# Designing a minibinder for a DUF3127 protein

The target is a DUF3127 domain-containing protein from an unclassified Prevotella.

Target sequence: MKNIFRVVNQSAVVNIQRQDGTQTQKCQLVMQEMGGKYENCFVATLLGNLAQMKLAQNDLVYAVLRFTARDYNGQTYMDCMVQDIVKLTEGSIF

Starting binder sequence: DEEEKEDIKELKKVMREILNLFESGNFDPKELQKLLKKLKKLLHKLFGDSPEYPDIIKRLNKAGDNRAEIVEVFLKIRKLIKKFEND

All structures here are modeled, so every effect on binding is a prediction rather than a measurement.

## Helix 4 and the target's tail

Problem: Round 1 puts glutamate in place of Arg78, a residue in binder helix 4 that rests against Ile93 in the target's C-terminal tail. How does this compare with the parent sequence, the best design up to this point?

Solution: Predicted affinity falls sharply, and the binder can no longer be placed reliably. The tail may favor a positive side chain here over a negative one. Arg78 stays.

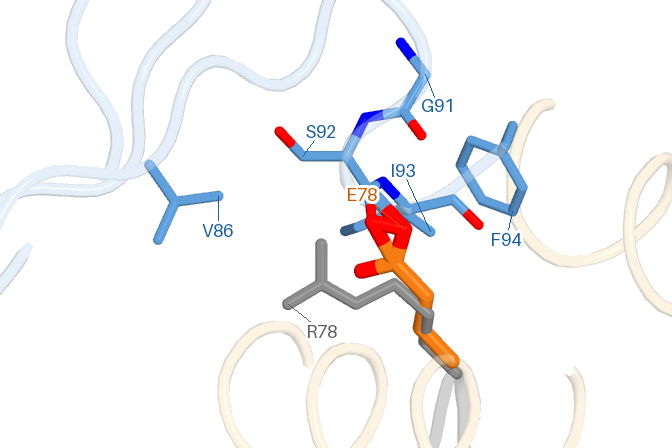
Glutamate in place of Arg78 near target Val86 and Gly91 through Phe94, with the old side chain gray, the new one orange and target residues blue. Only one of the repeated predictions is pictured each time, with dashes for its possible hydrogen bonds; the discussion ignores those that don't recur across predictions.

Problem: Phe74, in binder helix 4, only grazes target Phe94. What happens in round 2, with methionine in its place?

Solution: The mutation is predicted to stabilize the complex and joins the parent sequence. Met74 settles against Phe94, probably because a flexible chain fits around that ring better than a rigid one. Binder Leu75 and Arg78 now reach Phe94 too, and Ala68 meets target Asn3, while Arg16 loses target Glu90.

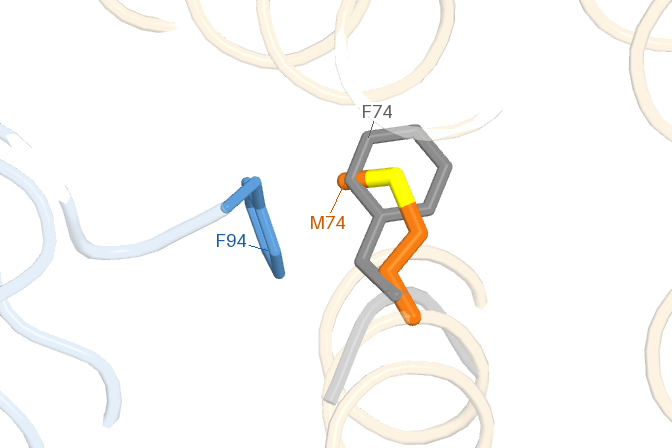
Methionine in place of Phe74, beside target Phe94.

Problem: Round 3 combines tyrosine in place of Lys12, glutamine in place of Arg67 and methionine in place of Arg78. Lys12, in helix 1, touches target Phe94, and Arg67, in helix 4, brushes target Ile4, Met34 and Gly35. Arg78 now lies against Ile93 and Phe94 and hydrogen-bonds to the Ile93 backbone. What do the three mutations do together?

Solution: They are predicted to destabilize the complex severely, leaving no dependable binding arrangement, and are dropped. Methionine cannot make arginine's hydrogen bond, but no single mutation can be blamed.

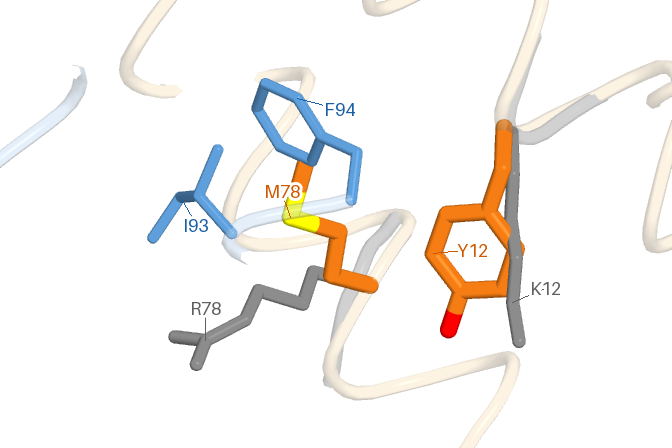
Methionine in place of Arg78 and tyrosine in place of Lys12, laid onto the parent's pose near target Ile93 and Phe94.

## Along the target's strands

Problem: Ala68, in binder helix 4, sits against Lys2 and Asn3 in the target's first strand. How does round 4 fare with serine in its place?

Solution: Predicted affinity falls, so alanine stays. Ser68 keeps Asn3 but loses Lys2, suggesting that a small polar group is a poor match for this spot.

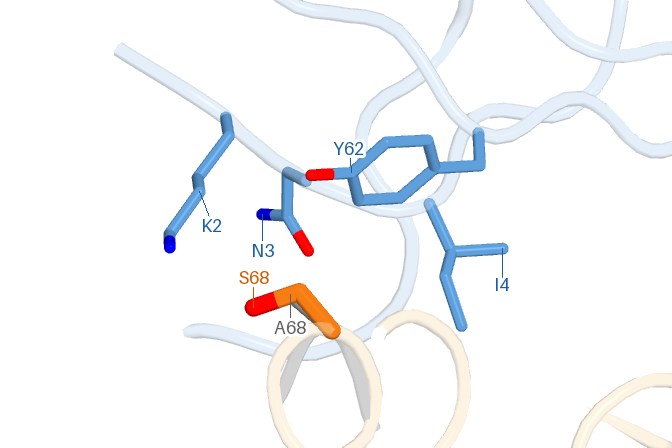
Serine in place of Ala68, near target Lys2, Asn3, Ile4 and Tyr62.

Problem: Glu23, in binder helix 1, touches target Leu60 and hydrogen-bonds through its backbone to target Arg6. What follows in round 5, with tyrosine in its place?

Solution: Tyrosine is predicted to destabilize the complex and is set aside. It touches Leu60 and reaches target Thr89, but the bond to Arg6 disappears. The bulky ring may push the binder's backbone out of position.

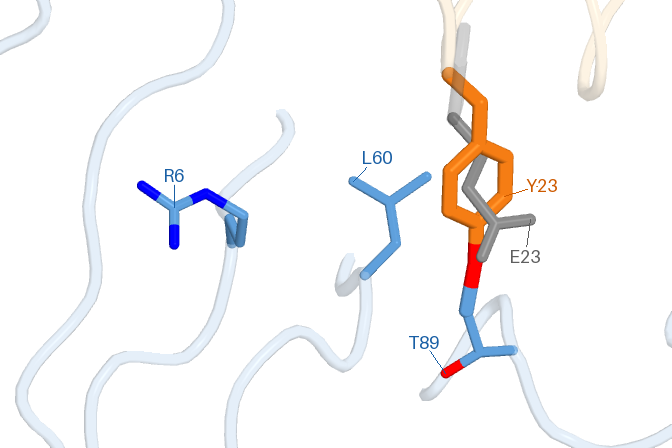
Tyrosine in place of Glu23, with target Arg6, Leu60 and Thr89.

Problem: Round 6 tries tyrosine in place of Arg78, which contacts target Ile93 and Phe94 and bonds to the Ile93 backbone. How does the complex respond?

Solution: Predicted affinity falls, and arginine remains. Tyr78 still touches Ile93 but bonds to the backbone of target Ser92 instead, and both it and binder Lys12 lose Phe94. The ring seems to hold the tail in a less favorable arrangement.

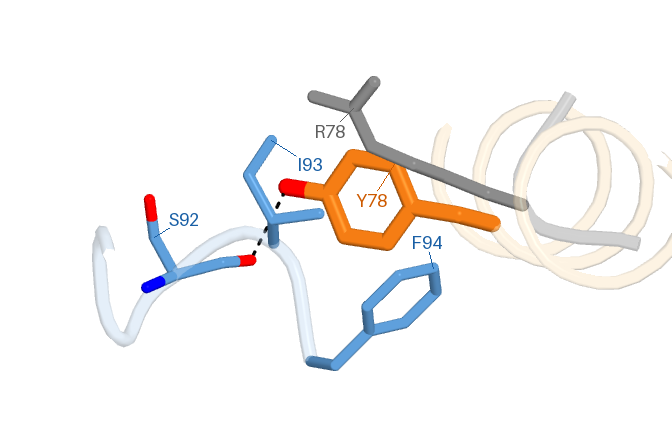
Tyrosine in place of Arg78, beside target Ser92, Ile93 and Phe94.

Problem: Round 7 brings valine in place of Leu19, alanine in place of Glu23 and leucine in place of Ala68. Leu19, in helix 1, touches target Leu88 and Phe94; Glu23 meets Leu60 and Arg6; and Ala68 meets Lys2 and Asn3. What is the combined effect?

Solution: Predicted affinity rises greatly, and all three enter the parent sequence. Val19 keeps leucine's partners, and Ala23 gives up Leu60 but retains the backbone bond to Arg6. Leu68 adds target Ile4 and Tyr62 to alanine's contacts. Elsewhere, binder Glu69 loses a salt bridge to Lys2, and Leu75 leaves Phe94. Wider hydrophobic coverage by Leu68 is a plausible explanation, though its share cannot be separated from the others.

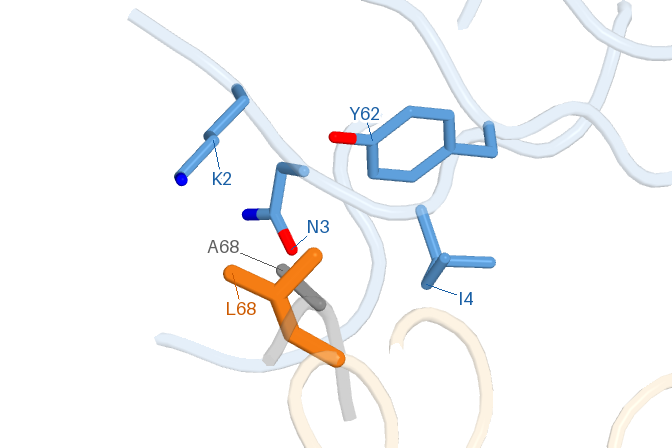
Leucine in place of Ala68, with target Lys2, Asn3, Ile4 and Tyr62.

Problem: Binder Arg67 only skims target Ile4 and Met34. What does round 8 show with tyrosine in its place?

Solution: Predicted affinity is about the same, and the parent sequence stands. Tyr67 lies against both residues and hydrogen-bonds to the Met34 backbone, while binder Phe22 also reaches Met34. The contacts do not explain the lack of gain.

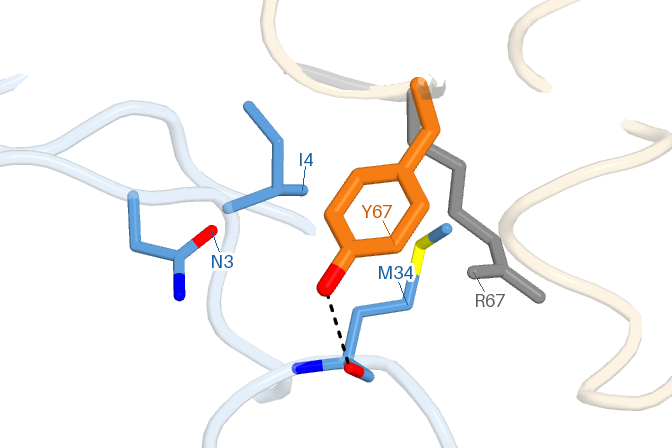
Tyrosine in place of Arg67, near target Asn3, Ile4 and Met34.

## The tail and the binder's outer surface

Problem: Round 9 puts glutamate in place of Arg78 in the current parent sequence, where arginine still holds target Ile93 and Phe94. What happens in this background?

Solution: The mutation is predicted to destabilize the complex greatly and is discarded. Glu78 touches both residues but lacks the hydrogen bond to Ile93. Binder Lys12 loses Phe94, although Leu75 regains it and Ala23 meets target Leu60. Arginine can donate a hydrogen bond to a backbone carbonyl, whereas charged glutamate cannot, which probably contributes to the loss.

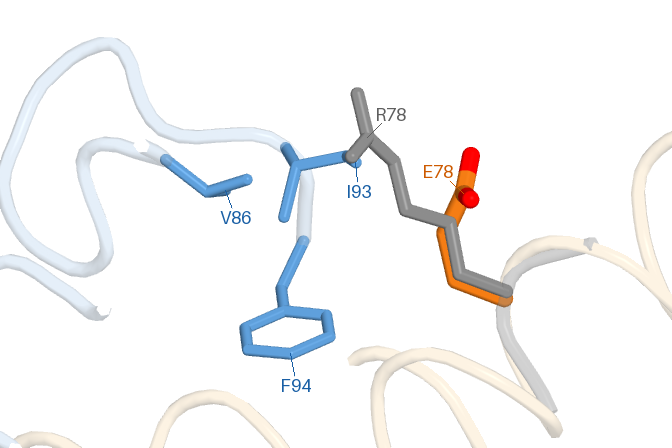
Glutamate in place of Arg78, with target Val86, Ile93 and Phe94.

Problem: Asp87 ends the binder chain and makes no lasting contact with the target. What comes of glutamine in its place in round 10?

Solution: Predicted affinity holds steady, and the mutation is not kept. Gln87 also stays clear of the target, so the lost charge probably matters little.

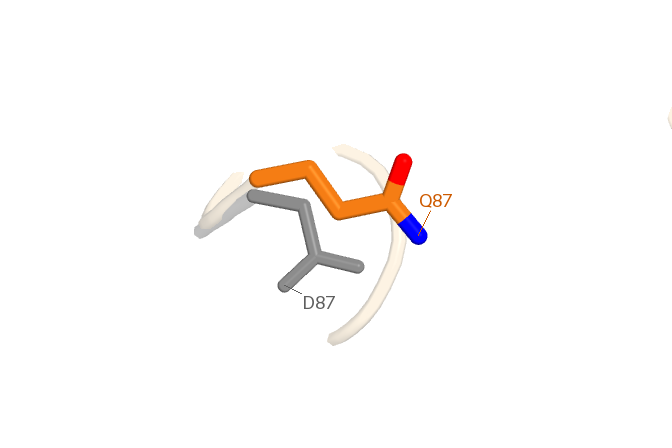
Glutamine in place of Asp87, with no target residue close enough to draw.

Problem: Round 11 combines proline in place of Gly25, arginine in place of Lys34 and asparagine in place of Arg78. Gly25, in a binder loop, grazes target Arg6; Lys34, in helix 2, has no regular partner; and Arg78 grips Ile93 and Phe94. How does this set fare?

Solution: Predicted affinity falls, and none is retained. Pro25 and Arg34 do not engage the target, and Asn78 keeps Phe94 but loses Ile93. The shifts at Lys12, Ala23 and Leu75 from round 9 recur. Asparagine may be too short to reach the Ile93 backbone, but the other mutations could also contribute.

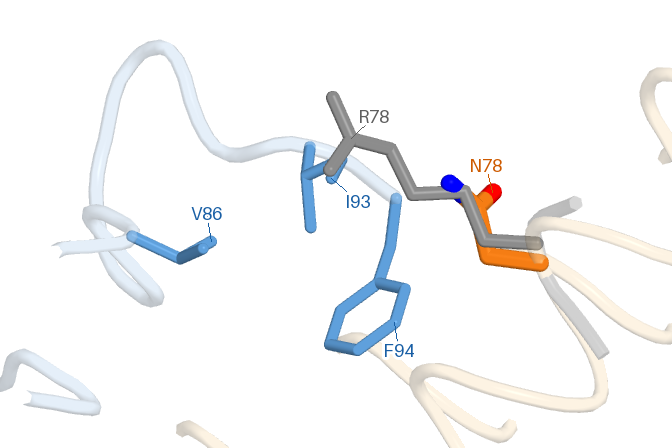
Asparagine in place of Arg78, near target Val86, Ile93 and Phe94.

Problem: Glu69, in binder helix 4, no longer has a consistent target partner. What does valine in its place do in round 12?

Solution: The complex is predicted to be about as stable as before, so glutamate stays. Val69 finds no partner either, and a hydrophobic group probably offers little without a surface to cover.

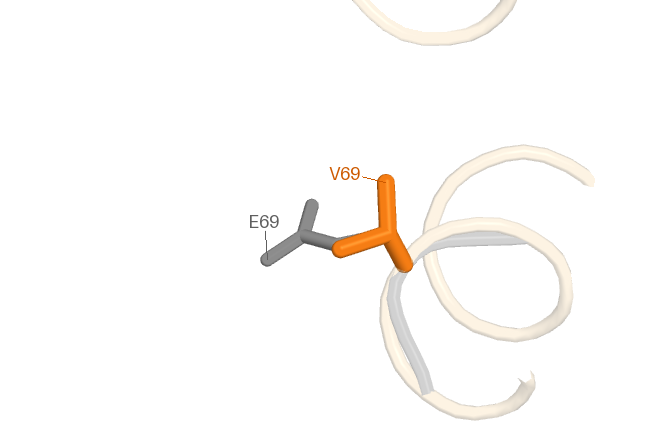
Valine in place of Glu69, with no target residue within drawing range.

Problem: Round 13 places glutamine at Leu11, a residue of binder helix 1 that lies off the interface. What is the effect?

Solution: There is little change in predicted affinity, and leucine remains. Gln11 stays off the target too. Binder Arg16 loses Phe94, suggesting that this contact is dispensable.

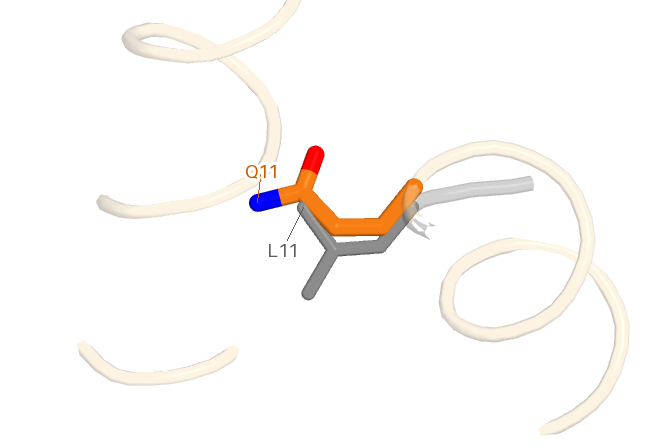
Glutamine in place of Leu11, with no target residue near enough to show.

## Across helices 1 and 4

Problem: Round 14 uses methionine in place of Arg16, tyrosine in place of Leu68 and tryptophan in place of Glu72. Arg16 touches target Phe94, and Leu68 covers target Lys2, Asn3, Ile4 and Tyr62. Glu72, in helix 4, forms a salt bridge with Lys2 and a hydrogen bond with Tyr62. What results?

Solution: Predicted affinity falls steeply, no trustworthy placement emerges, and the set is dropped. The large rings may crowd the strands, and tryptophan cannot form the salt bridge, but the individual effects are unresolved.

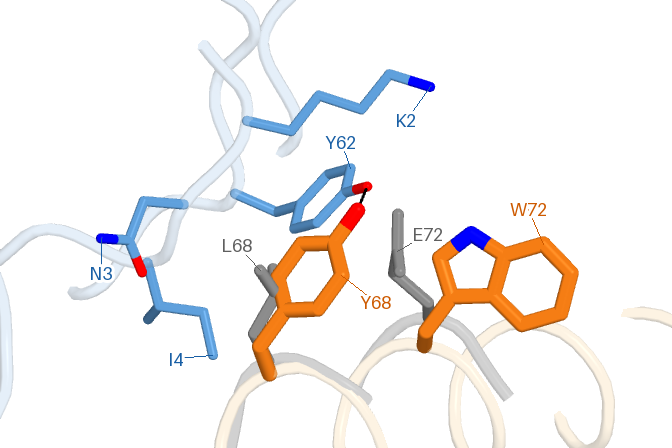
Tyrosine in place of Leu68 and tryptophan in place of Glu72, near target Lys2, Asn3, Ile4 and Tyr62.

Problem: Ser24, at the end of binder helix 1, has no persistent target contact. How does round 15 go with alanine in its place?

Solution: Predicted affinity is essentially unchanged, so serine stays. Ala24 makes no contact either, and the hydroxyl appears unnecessary for the interface.

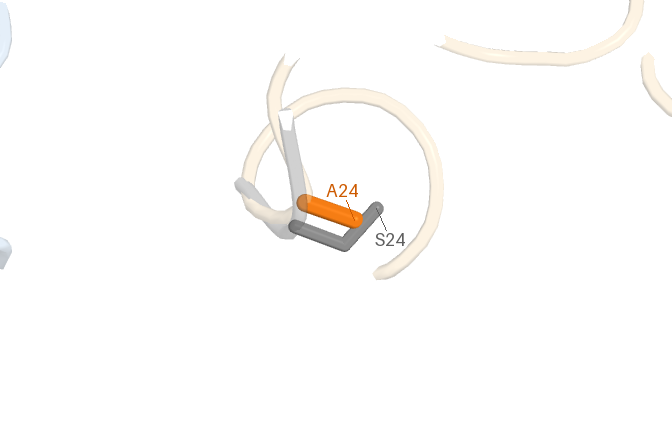
Alanine in place of Ser24, with no target residue close enough to appear.

Problem: Round 16 joins glutamine in place of Glu10, alanine in place of Asn20 and tyrosine in place of Arg67. The first two positions, in helix 1, do not engage the target, while Arg67 brushes target Ile4 and Met34. What happens?

Solution: The set is predicted to leave stability about level and is not adopted. Gln10 and Ala20 remain uninvolved. Tyr67 and binder Phe22 both meet Met34, and the Phe22 backbone bonds to target Arg6. As in round 8, contact with Met34 seems to add little.

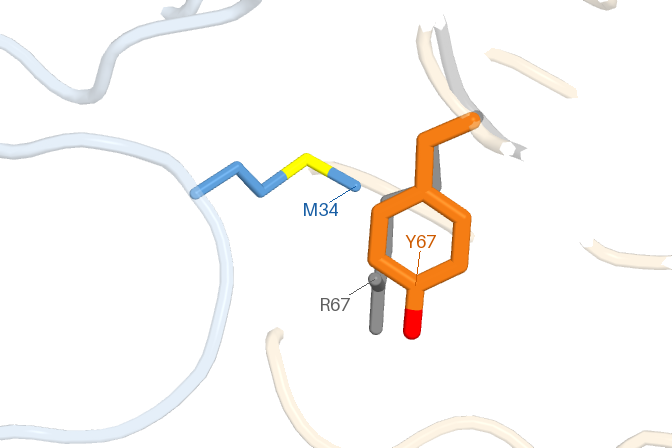
Tyrosine in place of Arg67, beside target Met34.

Problem: Binder Val19 nestles against target Leu88 and Phe94. What does round 17 show with lysine in its place?

Solution: Lysine is predicted to destabilize the complex strongly, so valine stays. Lys19 keeps both contacts and adds a hydrogen bond to the Leu88 backbone. That bond probably cannot repay the cost of bringing a charge into a hydrophobic site.

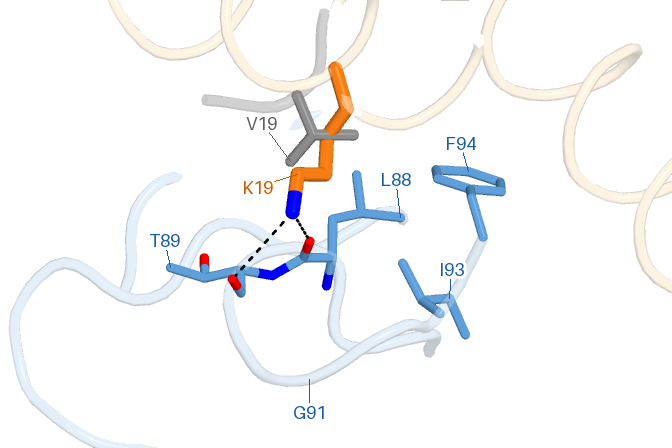
Lysine in place of Val19, with target Leu88, Thr89, Gly91, Ile93 and Phe94.

## What this target wants

The best design comes from round 7. It carries Val19, Ala23, Leu68 and Met74, and its predicted affinity is far above that of the starting binder.

Final binder sequence: DEEEKEDIKELKKVMREIVNLFASGNFDPKELQKLLKKLKKLLHKLFGDSPEYPDIIKRLNKAGDNRLEIVEVMLKIRKLIKKFEND

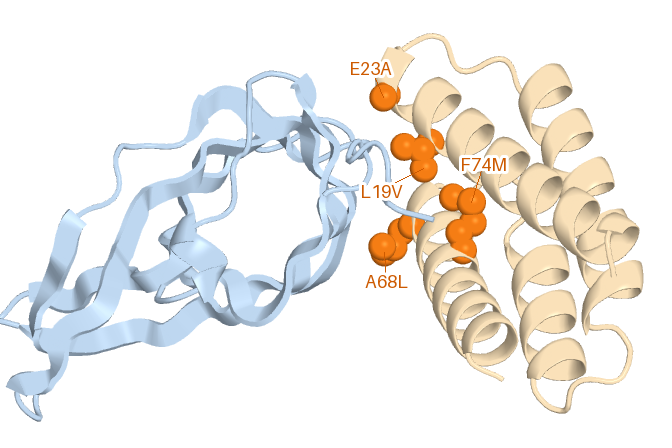
The whole final complex, with the target pale blue, the binder pale orange and the side chains that differ from the start as orange spheres.

The predictions favor a binder that surrounds target Phe94, using Lys12, Met15, Arg16 and Val19 from helix 1 and Met74 and Arg78 from helix 4. Position 19 suits an aliphatic side chain, and position 74 favors methionine over phenylalanine. Arginine, which bonds to the Ile93 backbone, is preferred at 78 over every alternative tried.

On the target's strands, the modeled interface relies on hydrophobic Leu68, Val71 and Leu75 to cover Ile4, Tyr62 and Val86, with Glu72 pairing with Lys2 and Tyr62. Alanine at 23 preserves the backbone bond to Arg6. The support for Val19, Ala23 and Leu68 comes from their joint effect.

The predictions disfavor lysine at 19, tyrosine at 23, serine at 68, and glutamate or tyrosine at 78. They also caution against large rings at 68 and 72, though these were tried only together, alongside a mutation at 16. Extra contact with target Met34 and mutations away from the interface bring no predicted gain.